Fitting a nanobody to an EthD domain-containing protein

The surface that the nanobody covers on its target, an EthD domain-containing protein, is made of helices rich in methionine and aromatic residues, a short loop, and neighbouring strands that carry both polar and nonpolar side chains. All structures and binding outcomes here are computed predictions, not measurements.

Target sequence: MCYNHEKNNGGNIMYVIRNVFKCKPGKAKAAIDKFKAAHALMSDMNLGERILVDEVASFWTVVVEVTVDDLAAFGQAMQDRGSREDVQSAMSGYMDLVDSGYREVFRVA

Starting nanobody: EVQLVESGGGVVQPGGSLRLSCVASRILVSLVHMAWYRQTPGNQRDWLATILAPGFIEYADSVKGRFTVSRDNAKNTVYLQMNSLRPEDTALYYCRDMKDSYWGQGTLVTVSS

Numbering runs sequentially along each chain rather than by an antibody scheme. At the start, the binder's CDR2 loop makes most of the contacts, while CDR1 and CDR3 reach the target's strands. Every substitution is made in the binder, and each mutant is built from and compared with the template, meaning the best design so far.

Leu31 rests on target Arg103, and Phe56 sits among the target's helices, against Met42, Met78 and Val87. Does changing Leu31 to Phe and Phe56 to Ser improve or worsen binding? It is predicted to worsen it, so the template stays. The mutant has no reliable modelled placement. Small, polar serine probably cannot fill the greasy site of the ring, although either substitution could be responsible.

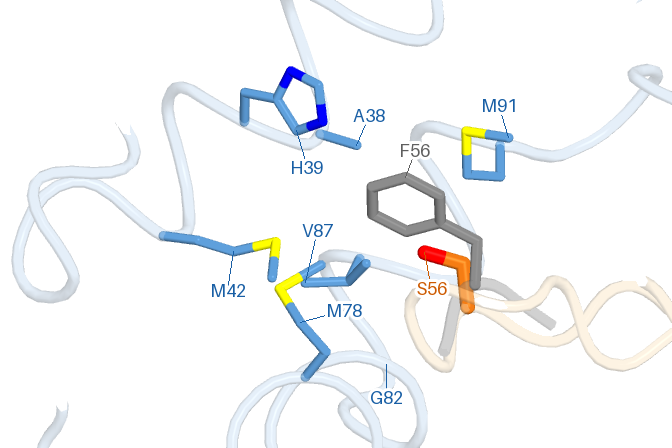
Phe56 to Ser, overlaid on the earlier design's pose, with the old side chain gray, the new one orange, and target residues including Met42, Met78 and Val87 blue. Only one of the repeated predictions is pictured each time, with dashes for its possible hydrogen bonds; the discussion ignores those that don't recur across predictions.

Gly55 grazes target Met78, Gln79 and Gly82, beside the helical site of binder Phe56. Will Gly55 to Ala with Phe56 to Leu let the binder engage the target more strongly? No, less strongly, according to the prediction. No dependable complex emerges. Leucine is hydrophobic but lacks the ring's broad face, and alanine may crowd a close approach to the helix.

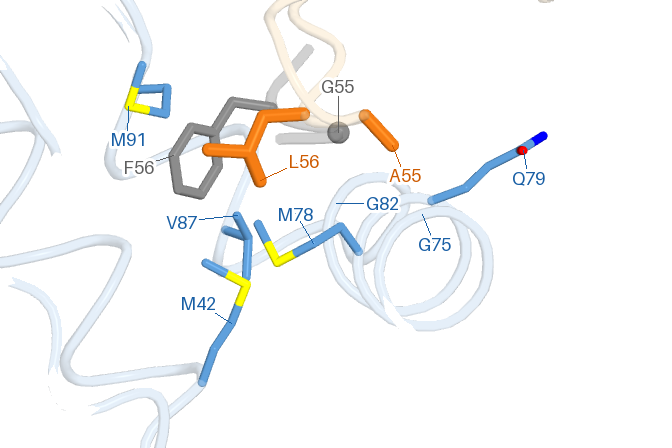
Phe56 to Leu and Gly55 to Ala, near target Met42, Met78, Gln79 and Met91.

Pro54 touches target Asn19, while Glu58 hydrogen-bonds to the target backbone at Gly93, Tyr94 and Met95. Compared with the template, has binding improved in the mutant with Pro54 to Ser and Glu58 to Asp? Yes, predicted binding has improved, and this becomes the template. Asp58 keeps the backbone bonds while giving up packing against target Met95, and Ser54 makes only light contact. Binder His33 gains a hydrogen bond to target Tyr94. A shorter acid or a more flexible loop may let the binder settle better.

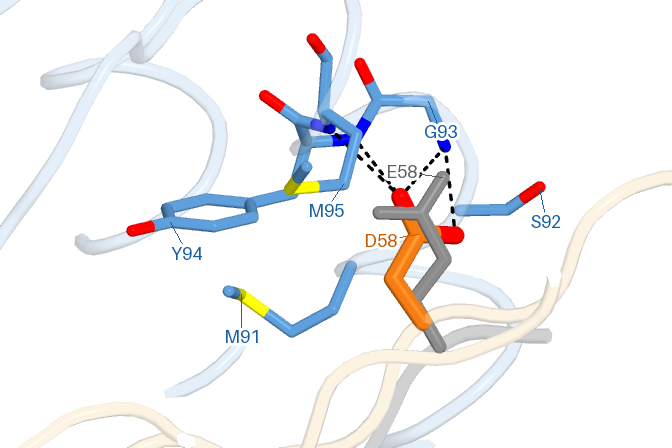
Glu58 to Asp, beside target Ser92, Gly93, Tyr94 and Met95.

Leu52 leans on target Tyr94, and Met98 on target Met95. Does Leu52 to Ile with Met98 to Gly leave binding intact? No, it severely impairs predicted binding. The mutant cannot be placed with any certainty. Isoleucine branches closer to the backbone and may fit the tyrosine poorly, while glycine removes a nonpolar contact and may loosen CDR3.

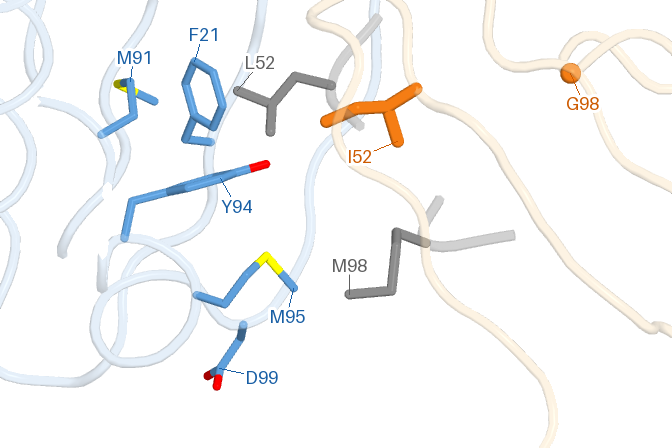
Leu52 to Ile and Met98 to Gly, with target Phe21, Tyr94 and Met95.

His33 touches target Phe21 and Gly101 and bonds to Tyr94, whereas Ser54 only brushes target Asn19, Met78, Gln79 and Arg103. Does His33 to Asp with Ser54 to Tyr do anything to binding at all? Yes, it greatly strengthens predicted binding, and both substitutions enter the template. Tyr54 nestles among target Asn19, Phe21, Phe35, His39, Val64 and Met78, and hydrogen-bonds to His39. Asp33 bonds to target Tyr94 and pairs backbone to backbone with Gly101, while binder Phe56 trades target His39 for Phe35. Filling a largely hydrophobic pocket with a polar-tipped ring is a likely source of the gain, though its share cannot be separated from that of Asp33.

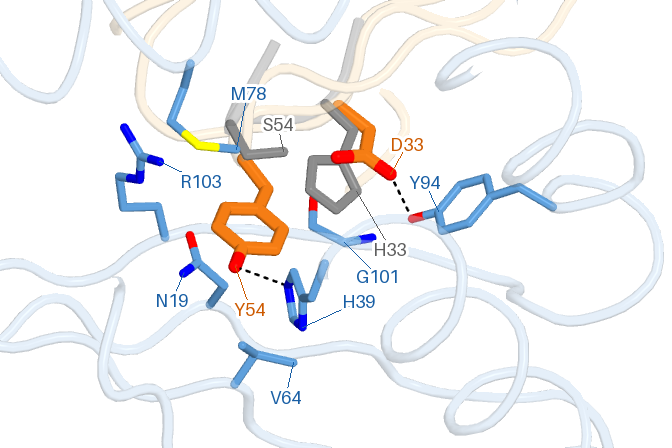
Ser54 to Tyr and His33 to Asp, with target Asn19, His39, Val64, Tyr94 and Gly101.

Ile57 now skims target Gly82, Gln88 and Met91, and Met98 still lies against target Met95. Does the mutant with Ile57 to Leu and Met98 to Gly outperform the template at binding? No, it is predicted to underperform by a wide margin. Its position on the target is unresolved. Gly98 has now appeared in large losses with different partners, which casts suspicion on it.

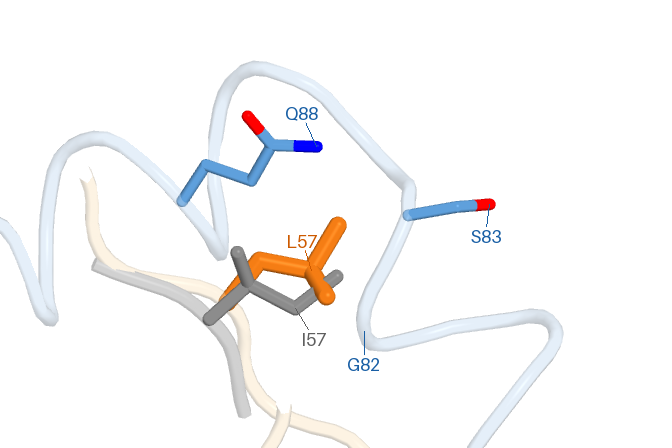
Ile57 to Leu, near target Gly82, Ser83 and Gln88.

Asp33 bonds to target Tyr94 and Gly101, and Asp58 to the target backbone from Gly93 to Met95. Does changing Asp33 to His and Asp58 to Glu improve or worsen binding? It worsens predicted binding sharply, leaving no trustworthy arrangement to inspect. Both residues are accommodated in the starting design, so context seems to matter: with Tyr54 in its pocket, the binder may have less room for these larger side chains.

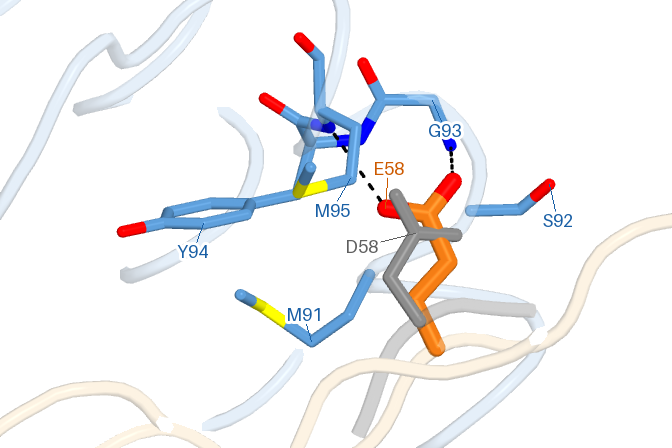
Asp58 to Glu, beside the target stretch from Met91 to Met95.

Thr50 contacts target Met95, and Ala53 contacts target Tyr102. Will Thr50 to His with Ala53 to Ile let the binder engage more strongly? No, it is expected to engage far less strongly. The model settles on no clear complex. Both substitutions add bulk where small residues already meet the target, so crowding is a plausible cause.

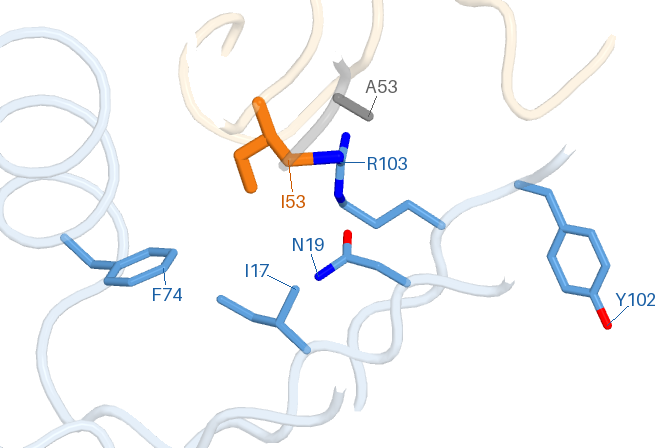
Ala53 to Ile, with target Asn19, Phe74, Tyr102 and Arg103.

Leu52 adjoins target Tyr94, and Phe56 is surrounded by target Phe35, Ala38, Met42, Met78, Val87 and Met91. Against the template, has binding improved with Leu52 to Gly and Phe56 to Pro? No, predicted binding has declined steeply. The new contacts cannot be read reliably, but the pair strips much hydrophobic surface from CDR2, and proline may also distort the loop.

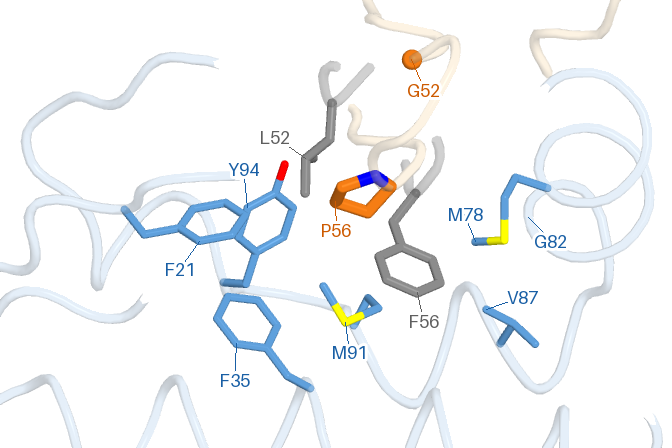
Phe56 to Pro and Leu52 to Gly, among target Phe35, Met78, Met91 and Tyr94.

Does Leu52 to Thr, at the contact with target Tyr94, together with Tyr54 to Asn, in the pocket by target His39, leave binding intact? No, it impairs modelled binding. Thr52 still meets target Tyr94, but Asn54 retains only target Asn19, and binder Phe56 loses target Phe35. The emptied pocket probably explains the decline, since asparagine can form hydrogen bonds but lacks tyrosine's reach and bulk.

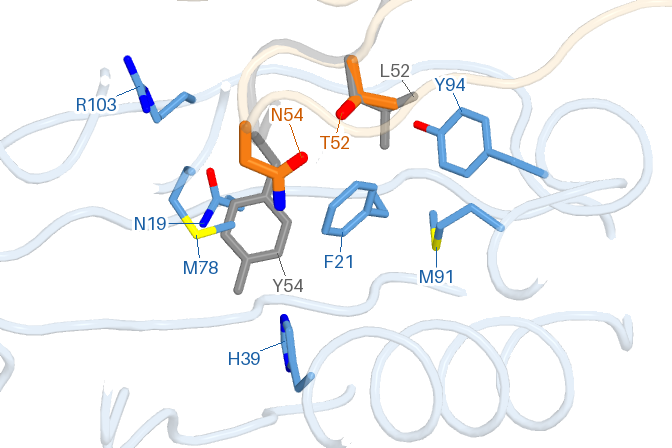
Tyr54 to Asn and Leu52 to Thr, with target Asn19, Phe21, His39 and Tyr94.

Ile57 lightly touches target Gly82, Gln88 and Met91, while binder Ser101 has no lasting contact. Does Ile57 to Leu with Ser101 to Gly do anything to binding? Yes, it strengthens predicted binding, and the mutant becomes the template. Leu57 sits more snugly against target Gly82 and Gln88. Binder Asp33 adds packing against target Tyr94, and the backbone of binder Lys99 bonds to target Ser100. Leucine may suit the helix surface, and glycine may help CDR3 adjust. Since Leu57 is acceptable here, its earlier loss alongside Gly98 more likely comes from position 98.

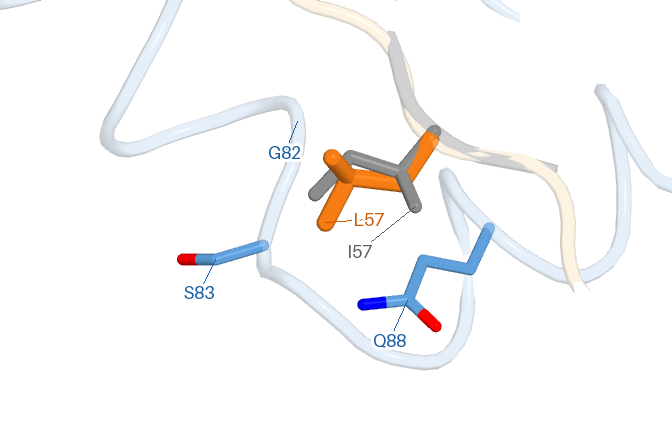
Ile57 to Leu, alongside target Gly82, Ser83 and Gln88.

Ser30 just reaches target Arg103, and the backbone of Met98 now bonds to target Ser100. Does the mutant with Ser30 to Trp and Met98 to His outperform the template? No, its computed binding falls far short. Trp30 only grazes target Leu71, His98 lies against target Met95, and neither it nor binder Lys99 bonds to target Ser100. CDR3 may have shifted off the strand, with little compensation from the tryptophan.

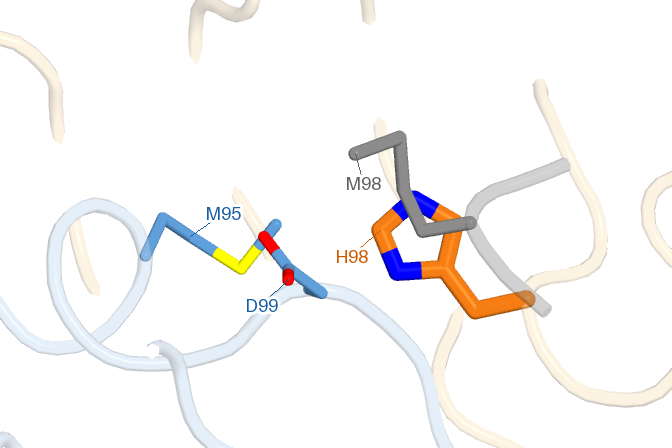
Met98 to His, near target Met95 and Asp99.

Asp33 bonds to target Tyr94 and Gly101, and Ala53 fits against target Tyr102 and Arg103. Does changing Asp33 to Leu and Ala53 to Thr improve or worsen binding? It is predicted to worsen it greatly. Leu33 keeps the backbone pairing but loses the bond to target Tyr94. Thr53 adds hydrogen bonds to target Asn19 and Arg103, yet binder Tyr54 loses packing against target Phe35 and His39, and binder Phe56 also parts from Phe35. The new bonds apparently cannot repay a lost polar anchor and less well seated rings.

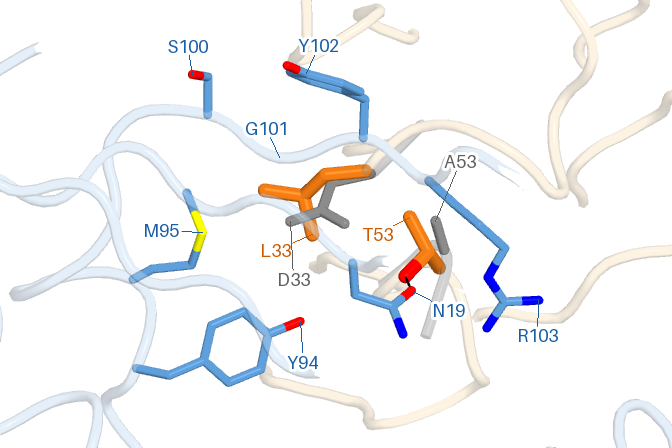
Asp33 to Leu and Ala53 to Thr, with target Asn19, Tyr94, Gly101 and Arg103.

Leu52 meets target Tyr94, and Leu57 meets target Gly82 and Gln88. Will Leu52 to Tyr with Leu57 to Phe let the binder engage more strongly? No, much less strongly in the prediction. No convincing placement is found. These sites may lack room for rigid rings, though either substitution alone could be at fault.

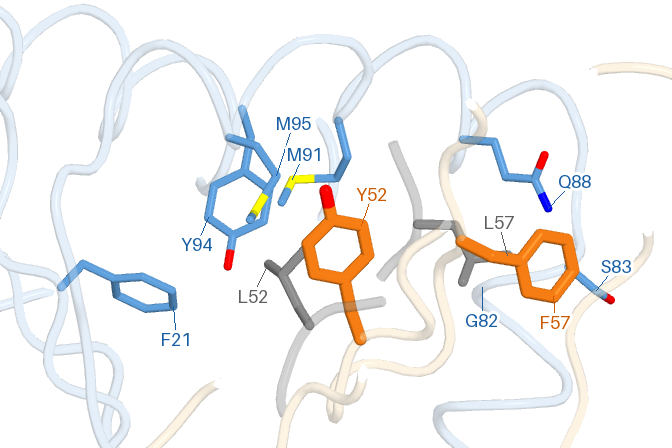
Leu57 to Phe and Leu52 to Tyr, near target Phe21, Gly82, Gln88 and Tyr94.

Leu31 lies along target Arg103 and pairs with its backbone, while Tyr54 fills its pocket and bonds to target His39. Relative to the template, has binding improved with Leu31 to Asp and Tyr54 to Phe? No, predicted binding has declined. Asp31 keeps those contacts and adds a salt bridge to target Arg103. Phe54 gains target Phe74 but loses Phe21, Phe35, Val64 and the bond to His39. This suggests that the hydroxyl helps position the ring, and that a salt bridge, often worth little when exposed to water, does not compensate.

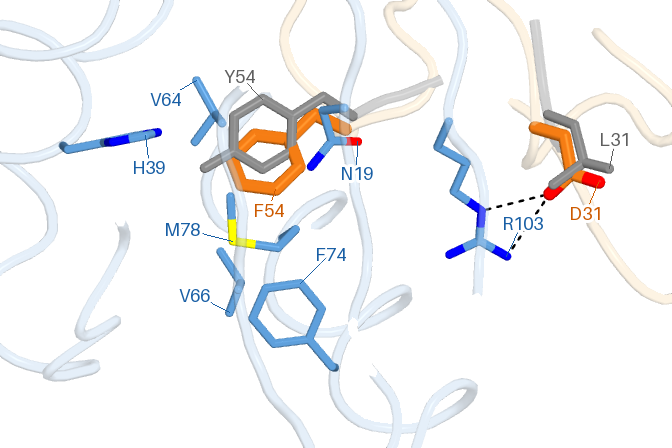
Tyr54 to Phe and Leu31 to Asp, with target His39, Val64, Phe74 and Arg103.

Leu52 rests against target Tyr94, and Gly55 passes close to target Met78, Gln79 and Gly82. Does Leu52 to Val with Gly55 to Thr leave binding intact? No, it is expected to impair binding severely. The modelled complex is too uncertain to show why. Valine may fall short of the tyrosine, and threonine may resist a turn that glycine makes easily.

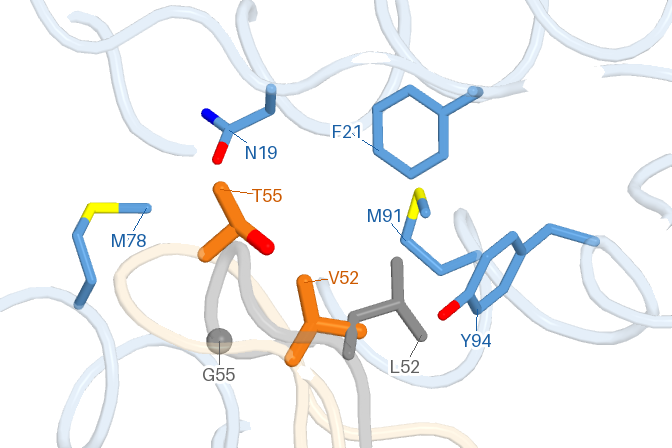
Gly55 to Thr and Leu52 to Val, with target Phe21, Met78, Met91 and Tyr94.

Gly55 borders target Met78 and Gly82, and Phe56 occupies the hydrophobic site between the target's helices. Does Gly55 to Phe with Phe56 to Tyr do anything to binding? Yes, it weakens predicted binding drastically, and no well-defined complex results. A ring at position 55 probably collides with the helix, and a hydroxyl at 56 may find no partner.

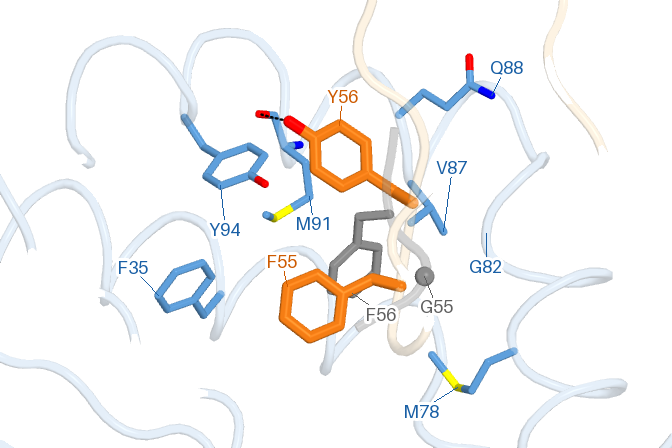
Phe56 to Tyr and Gly55 to Phe, among target Phe35, Met78, Val87 and Met91.

The best design overall is the template carrying His33 to Asp, Pro54 to Tyr, Ile57 to Leu, Glu58 to Asp and Ser101 to Gly. Its predicted binding is far better than that of the start, and its interface is modelled with confidence.

Final nanobody: EVQLVESGGGVVQPGGSLRLSCVASRILVSLVDMAWYRQTPGNQRDWLATILAYGFLDYADSVKGRFTVSRDNAKNTVYLQMNSLRPEDTALYYCRDMKDGYWGQGTLVTVSS

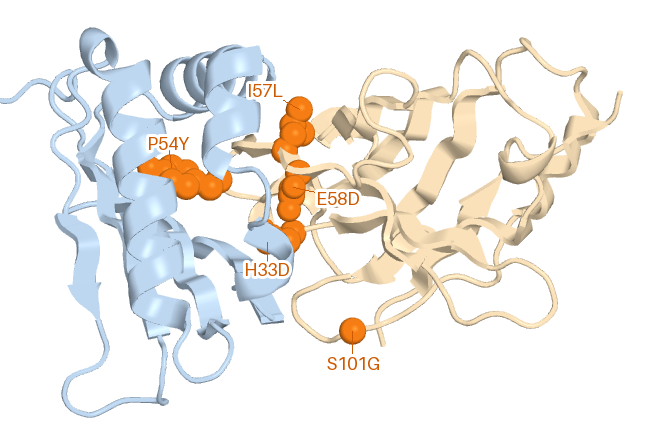
The whole final complex, with the target pale blue, the binder pale orange, and side chains that differ from the start as orange spheres.

The predictions favor a binder whose CDR2 sets aromatic rings into the target: Tyr54 in the pocket where it can bond to target His39, and Phe56 among the methionines of the helices. Around these they favor small residues at 53 and 55, and leucines at 52 and 57 for target Tyr94 and the surface by Gly82 and Gln88. Short acids supply the polar anchors, with Asp33 bonding to target Tyr94 and Asp58 to the target backbone from Gly93 to Met95. Backbone bonds from binder positions 31, 33, 98 and 99 secure the target strand from Ser100 to Arg103.

The predictions disfavor replacing either ring, adding bulk at 53 or 55, reshaping Leu52, giving up Asp33, or putting glycine or histidine at 98. Because the substitutions come in pairs, each of these preferences is an inference. Taken together, they favor keeping both rings well seated over adding a hydrogen bond or salt bridge elsewhere.